Fitting a nanobody to a DinB family protein

A surface that mixes charged and greasy side chains poses a chemical problem: a binder must cover the nonpolar parts without stranding charges away from water. The site here, on a DinB family protein from Brevibacillus agri, is such a mixture, spread over helices, strands and loops.

Target: MLGHLCDSAINNLARFVRAQTEQPYALIPYQQDEWVKAQAYQARPAFEIVQLWSSLNRSVVAVMAAMPPAACEHACILADGTTVSLRWLMEDYVAHMGHHLGQLSGSLARARRLTSIPFGDALRAQK

Starting nanobody: QVQLVESGGGLVQAGGSLRLSCTASGRPISNFLVAWFRQAPGKERDRVSAIRVRGGSTWYHDSVKGRFTISRDNAKNTVYLQMNSLKPEDTAVYYCAAVYPGIDLGPDAYDYWGQGTQVTVSS

The predicted pose of the binder on its target:
């Protein structure tokens, strides 16, 4: 579960950076199962994966917070052909991660650490 | 678990209109990607239109652009396909399909499917 979130952070960090200058931005999808396999998360200590997730998402927050407001409205073409704004894409990332973090409720200490990252503040700053 | 039920199909003369409904049960589809597919006899099933229910972003196959409109009503847990200026080549079984969206999913990666509703357009 958490390894998938690390891969999501890696890919979406790149998307949030590139969509600021590529207009419209055509999203390149990734294969989640192949990424998890290549990263070999099952052979890695859990605390290492938590630290990776935290560091990646702090970078995501920094990118969101520094983004020029006009860039939030850039068009992004998704893998299924639908078009959304970069703002929508960032909001979707946070909502999707929140959904999966809710599924980790049996790991309360881990969930508390993961929820300390200020995505909401960064997204609100763009309004 | 999501169950999808289509309605609104039927027989209509060319140039006419129909509105298809896809009502979901089991859980809300307010964050889902929902699509209409159609399959004519002897042909492959093709995606006609799609909507990301959160935000309302849409996609249309070129053969239906300007004639078909996909929409949603989250209060009724329902997605609609308004079909105007119908042609005989629109004759098919229409299926509603849904998936909890990953933005990396391609156009045919849907998990939940309805039973289909027949649309017949006569000349």
């Amino acid at each position: 579960m958490l390894g998938h979130l690390c891969d999501s952070a890696i890919n979406n960090l790149a998307r949030f950076v590139r969509a600021q200058t590529e207009q419209p931005y055509a999203l390149i999808p990734y294969q989640q199962d192949e990424w998890v396999k290549a990263q070999a998360y099952q052979a890695r200590p859990a605390f290492e994966i938590v630290q990776l997730w935290s560091s990646l998402n702090r970078s995501v927050v920094a990118v969101m917070a520094a983004m020029p407001p006009a860039a939030c409205e850039h068009a992004c073409i998704l893998a299924d052909g639908t078009t959304v704004s970069l703002r929508w894409l960032m909001e979707d990332y946070v909502a999707h991660m929140g959904h999966h973090l809710g599924q980790l409720s049996g790991s309360l200490a881990r969930a508390r650490r993961l929820t300390s990252i200020p995505f909401g503040d960064a997204l609100r700053a763009q309004k | 678990q999501v169950q999808l039920v289509e309605s609104g199909g039927g027989l209509v003369q060319a140039g006419g209109s129909l509105r298809l409904s896809c009502t979901a049960s089991g859980r809300p589809i307010s964050n889902f990607l929902v699509a209409w597919f159609r399959q004519a006899p002897g042909k492959e099933r093709d995606r006609v239109s799609a909507i990301r229910v959160r935000g309302g972003s849409t996609w249309y196959h070129d053969s239906v652009k300007g004639r078909f409109t996909i929409s949603r009503d989250n209060a009724k847990n329902t997605v609609y396909l308004q079909m105007n200026s119908l042609k005989p080549e629109d004759t098919a079984v229409y299926y509603c399909a849904a998936v909890y969206p990953g933005i990396d999913l391609g156009p045919d990666a849907y998990d939940y499917w309805g039973q289909g509703t027949q649309v017949t357009v006569s000349s």

Structures and outcomes alike come from a computer model, and none is measured. Numbering is sequential along each chain. Mutations are always in the binder, and each variant is compared with the template, the best design so far. The starting template has no reliable pose, so its contacts are unknown.

Problem. What follows from changing tryptophan 59 to aspartate in CDR2 and aspartate 104 to lysine in CDR3?

Solution. The calculation disfavors the variant. Its pose remains uncertain, so no contacts explain why.

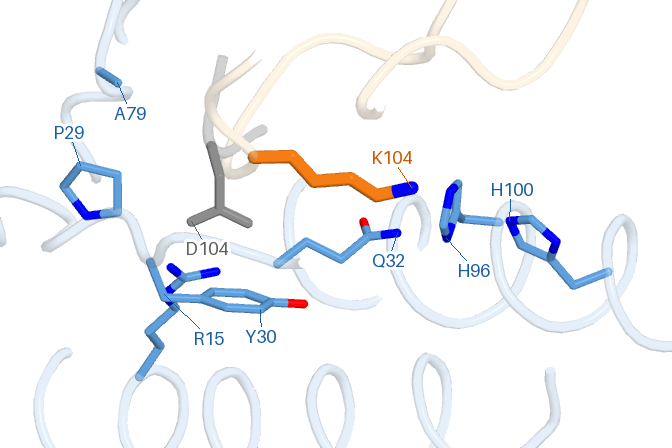
Aspartate 104 to lysine near target Arg15 and Tyr30, with the old side chain gray, the new orange and target residues blue. The close-ups each come from a single predicted structure, whose polar contacts are dashed; the description keeps to bonds found in a majority of the models.

Problem. How does the binder fare with arginine 54 to methionine in CDR2 and aspartate 104 to tyrosine?

Solution. Predicted affinity is lower. Two charges are gone, but there is still no dependable interface to interpret.

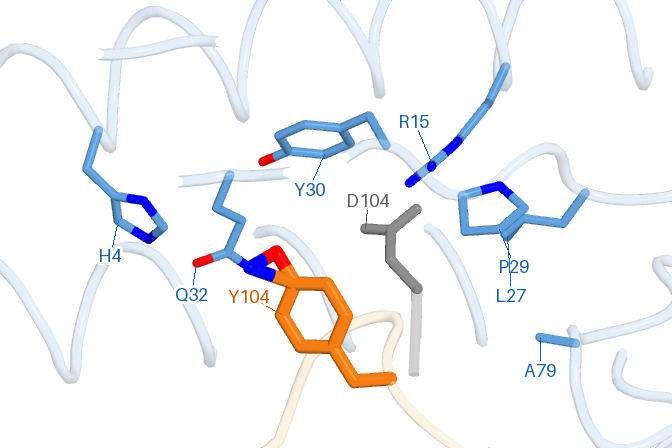
Aspartate 104 to tyrosine near target Arg15, Pro29 and Tyr30.

Problem. What about glycine 55 to phenylalanine in CDR2 with tyrosine 100 to serine in CDR3?

Solution. By the model, this variant is less likely to bind. Its placement is unresolved, as is the cause.

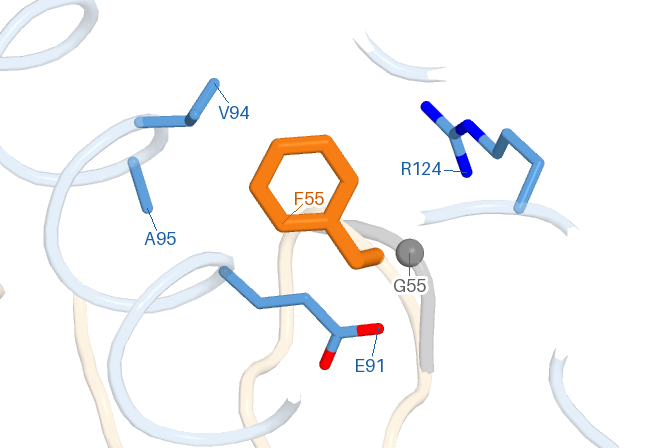
Glycine 55 to phenylalanine near target Glu91 and Val94, with the old binder overlaid on the new pose.

Problem. What happens when CDR3 takes glycine 102 to arginine and isoleucine 103 to proline?

Solution. The calculation strongly favors the pair, which becomes the template. A credible pose appears, with Arg102 against target His96 and Pro103 against target Leu89 and Asp92. Replacing glycine and adding proline both restrict the backbone, perhaps setting the loop in a shape that fits.

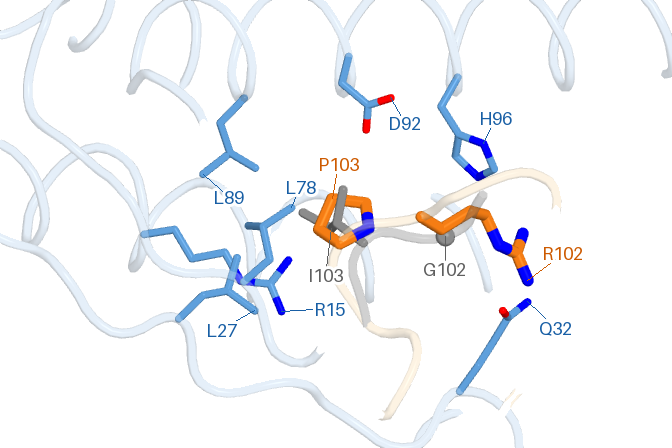
Glycine 102 to arginine and isoleucine 103 to proline near target Leu89, Asp92 and His96.

Problem. Leu33 in CDR1 rests on target Asp80, and Thr58 in CDR2 grazes target Thr82. What do leucine 33 to glutamine and threonine 58 to serine do?

Solution. Predicted affinity is lower. Gln33 hardly reaches Asp80, and Ser58 has no lasting contact. Binder Arg47 gains a salt bridge to Asp80 and Val53 and Arg54 find partners, but lost packing on target Gly81 and Thr82 may outweigh this.

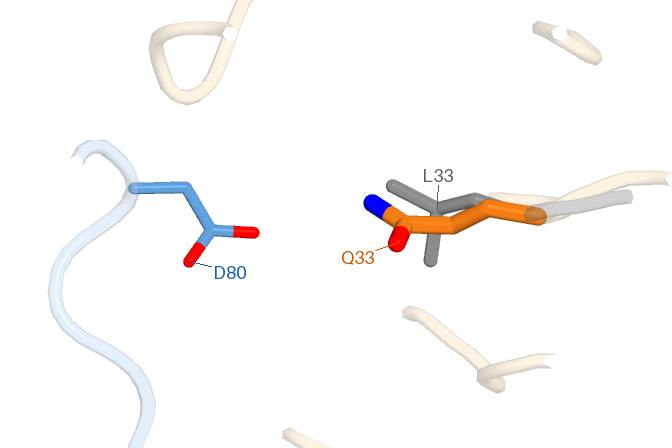
Leucine 33 to glutamine near target Asp80, with the old binder overlaid on the new pose.

Problem. Alongside Leu33, CDR2's Arg52 forms a salt bridge with target Asp80 and lies on Thr82 and Val84. How do leucine 33 to lysine and arginine 52 to isoleucine fare?

Solution. Predicted affinity is much higher, and both enter the template. Lys33 and framework Arg47 now pair with Asp80, while Ile52 packs on target Thr82 and Trp88. Binder Pro101 also reaches Trp88. The likely gain is a division of labor, with charges meeting the acid and hydrocarbon meeting the ring.

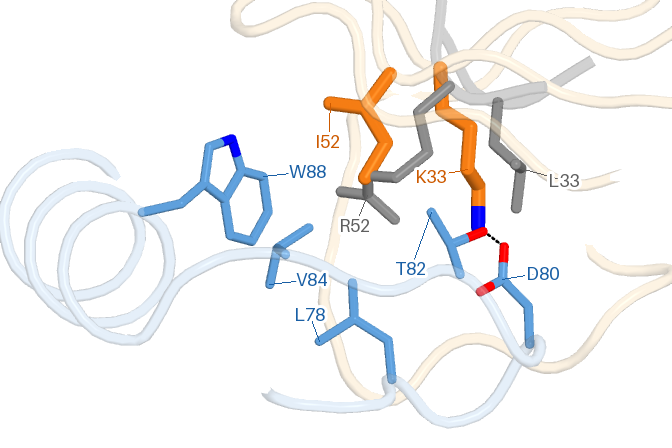
Leucine 33 to lysine and arginine 52 to isoleucine near target Asp80, Thr82 and Trp88.

Problem. Lys33 pairs with target Asp80, while Pro103 touches target Leu78 and Leu89 and shares a backbone hydrogen bond with Ala79. What of lysine 33 to histidine with proline 103 to tyrosine?

Solution. This is predicted to be very damaging, and the pose becomes unreliable. Histidine is shorter and mostly neutral, and tyrosine may crowd proline's niche; either could be responsible.

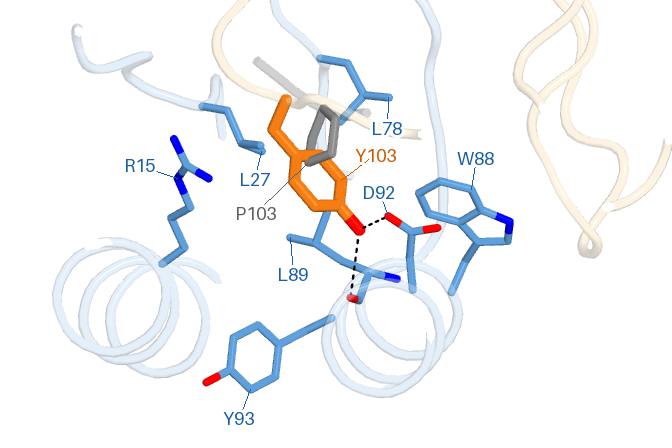
Proline 103 to tyrosine near target Leu78, Trp88 and Leu89.

Problem. In CDR2, Gly55 has no steady partner, and Ser57 hydrogen-bonds to the backbone of target Thr83. What comes of glycine 55 to glutamate and serine 57 to phenylalanine?

Solution. The pair is predicted to be advantageous and joins the template. Glu55 lies against target Trp88 and hydrogen-bonds to it, Phe57 covers Val84 and Trp88, and Pro103 trades Leu78 for Trp88. Enclosing this large ring more fully probably helps.

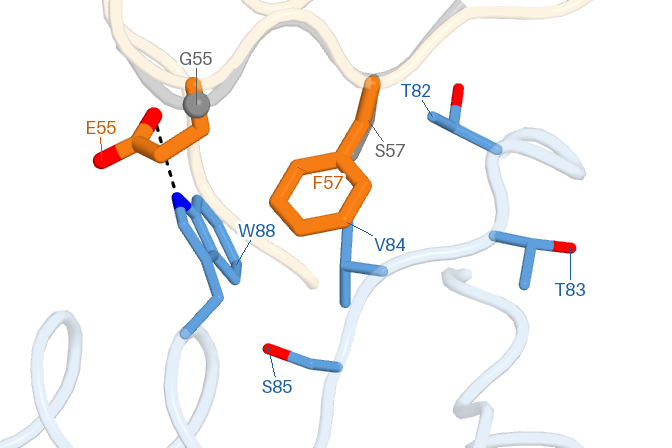
Glycine 55 to glutamate and serine 57 to phenylalanine near target Val84 and Trp88.

Problem. Ile52 and Phe57 both touch target Trp88, and reach Thr82 and Val84 respectively. What is the effect of isoleucine 52 to valine and phenylalanine 57 to serine?

Solution. Predicted affinity is far lower. Val52 keeps Trp88 but loses Thr82, Ser57 returns to the Thr83 backbone, and Glu55 shifts its hydrogen bonding to target Ser85. The added polar bonds apparently cannot replace the nonpolar cover.

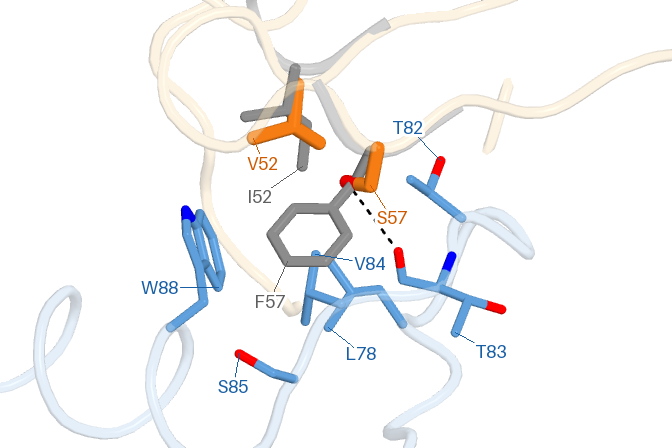
Isoleucine 52 to valine and phenylalanine 57 to serine near target Thr82, Val84 and Trp88.

Problem. Phe57 covers target Val84 and Trp88, while CDR3's Leu105 brushes target Ala79 and Asp80. How does phenylalanine 57 to serine fare with leucine 105 to serine?

Solution. The calculation strongly disfavors it. Ser57 again bonds to Thr83, and Glu55 loses its hydrogen bond to Trp88. Ser105 stays as marginal as leucine, so the missing ring is the likelier cause.

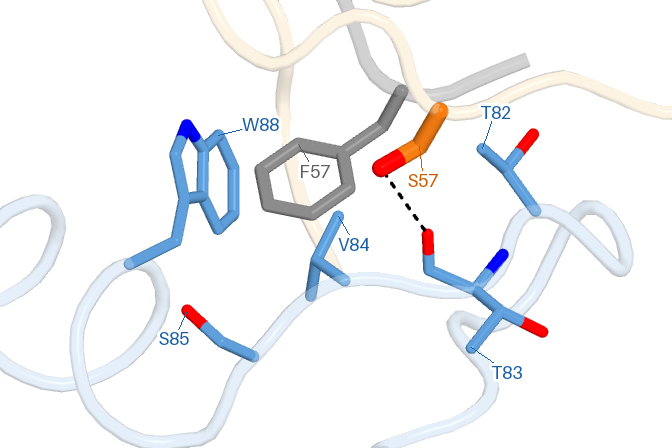
Phenylalanine 57 to serine near target Thr83, Val84 and Trp88.

Problem. Asp104 forms a salt bridge with target Arg15, packs on Pro29 and Tyr30, and hydrogen-bonds to the Tyr30 backbone. What if aspartate 104 to isoleucine accompanies phenylalanine 57 to methionine, beside target Trp88?

Solution. By the model, binding is much less likely, and no trustworthy pose remains. Isoleucine cannot make aspartate's polar bonds, and methionine lacks a flat ring, so both may contribute.

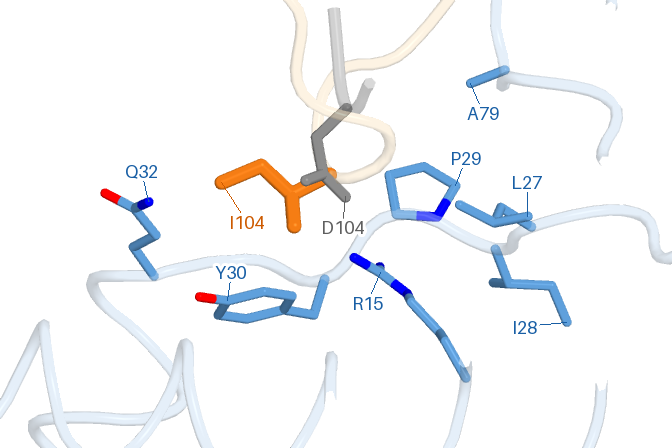
Aspartate 104 to isoleucine near target Arg15, Pro29 and Tyr30.

Problem. Lys33 pairs with target Asp80, which Leu105 only skims. What results from lysine 33 to leucine and leucine 105 to glycine?

Solution. Predicted affinity drops. Leu33 scarcely meets Asp80, and Gly105 remains peripheral. The lost salt bridge is the likely cost, although glycine may also loosen the loop.

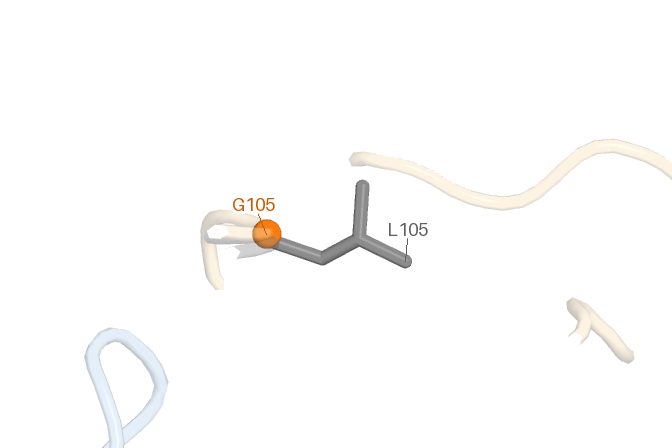
Leucine 105 to glycine, with no target residue close enough to draw.

Problem. Arg102 pairs with target Asp92 and hydrogen-bonds to His96; Pro103 bonds to the Ala79 backbone and nestles against target Trp88, Leu89 and Asp92. How do arginine 102 to leucine and proline 103 to threonine compare?

Solution. They are predicted to be highly damaging. Leu102 merely grazes His96, and Thr103 touches Leu78 and Leu89 without the backbone bond. Neighboring Pro101 and Asp104 also lose contacts, suggesting that the loop works as a unit.

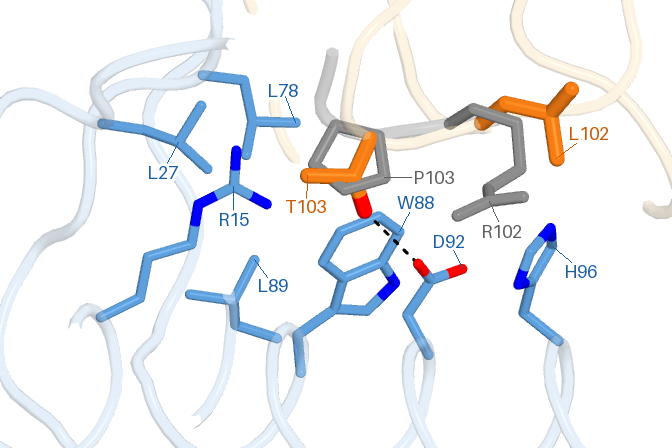
Arginine 102 to leucine and proline 103 to threonine near target Leu89, Asp92 and His96.

Problem. Asp104 pairs with target Arg15, and CDR3's Tyr110 just reaches target Asp80. What do aspartate 104 to lysine and tyrosine 110 to phenylalanine bring?

Solution. The variant is heavily disfavored by the calculation and has no secure pose. Placing a positive charge beside Arg15 seems a likelier cause than removing a peripheral hydroxyl.

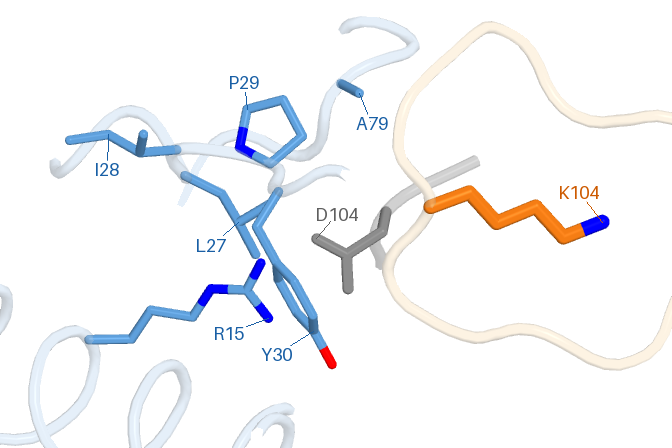
Aspartate 104 to lysine near target Arg15, Pro29 and Tyr30.

Problem. Pro103 sits against target Trp88, Leu89 and Asp92, while CDR3's Asp111 has no regular partner. What happens with proline 103 to isoleucine and aspartate 111 to glutamine?

Solution. Predicted affinity falls sharply. Gln111 stays uninvolved. Ile103 adds target Leu27 and Leu78 but loses the Ala79 backbone bond, and Asp104 loses its bonds to Arg15 and Tyr30. Proline may matter more for positioning the loop than for filling space.

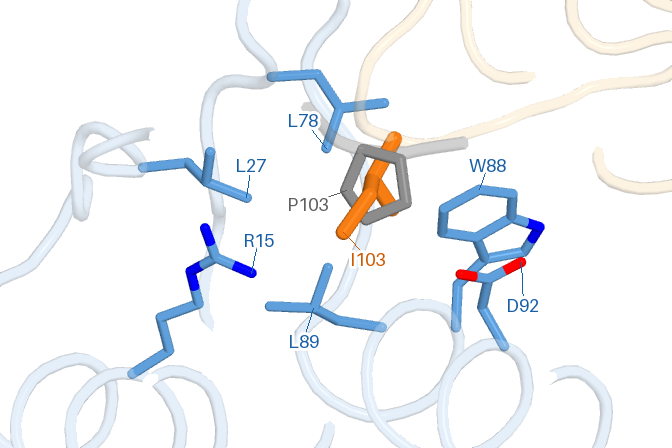
Proline 103 to isoleucine near target Leu27, Leu78 and Trp88.

Problem. Tyr100 makes no consistent contact, and Leu105 lightly touches target Ala79 and Asp80. How does tyrosine 100 to glutamate with leucine 105 to serine fare?

Solution. The pair is predicted to be tolerated, with about the same result, and the template stays. Both positions remain peripheral, though Arg47 loses packing on Asp80. This supports blaming position 57 when Ser57 and Ser105 appeared together.

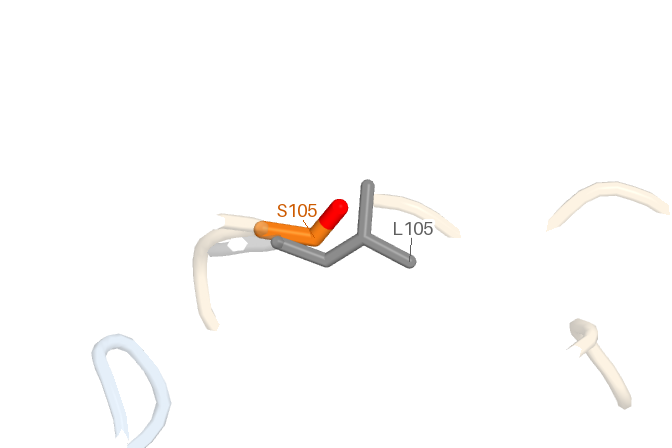
Leucine 105 to serine, with no target residue near enough to show.

Problem. Lys33 pairs with target Asp80, and Ile52 lies on target Thr82 and Trp88. What follows from lysine 33 to arginine and isoleucine 52 to lysine?

Solution. The model finds binding far less likely. Both new residues form salt bridges with Asp80, but Arg47 loses its hold there and position 52 leaves Trp88. The positive charges probably compete for one acid while sacrificing nonpolar packing.

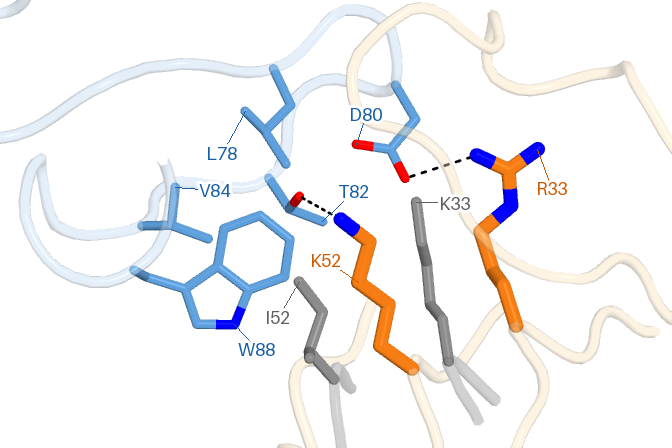
Lysine 33 to arginine and isoleucine 52 to lysine near target Asp80, Thr82 and Trp88.

The best design carries Lys33, Ile52, Glu55, Phe57, Arg102 and Pro103. Its interface is confidently modelled, and its predicted affinity is far higher than at the start.

Final nanobody: QVQLVESGGGLVQAGGSLRLSCTASGRPISNFKVAWFRQAPGKERDRVSAIIVREGFTWYHDSVKGRFTISRDNAKNTVYLQMNSLKPEDTAVYYCAAVYPRPDLGPDAYDYWGQGTQVTVSS

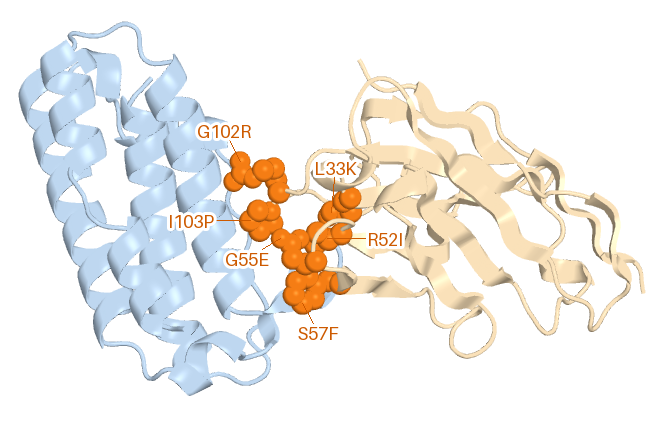
The final complex, with the target pale blue, the binder pale orange and mutated side chains as orange spheres.

The predictions favor nonpolar cover for target Trp88 and the nearby strand, supplied by binder Ile52, aromatic Phe57, Trp59 and Pro101, with Glu55 adding a hydrogen bond. Around this they favor matched charges: binder Lys33 and Arg47 for target Asp80, Arg102 for target Asp92 and His96, and Asp104 for target Arg15. Compact, rigid Pro103 appears to hold CDR3 in register, while positions 100 and 105 seem permissive.

Since mutations came in pairs, individual roles remain inferences. The calculations argue against shrinking the side chains around Trp88, replacing Pro103, removing or reversing the charge at 104, and crowding Asp80 with another positive charge from position 52.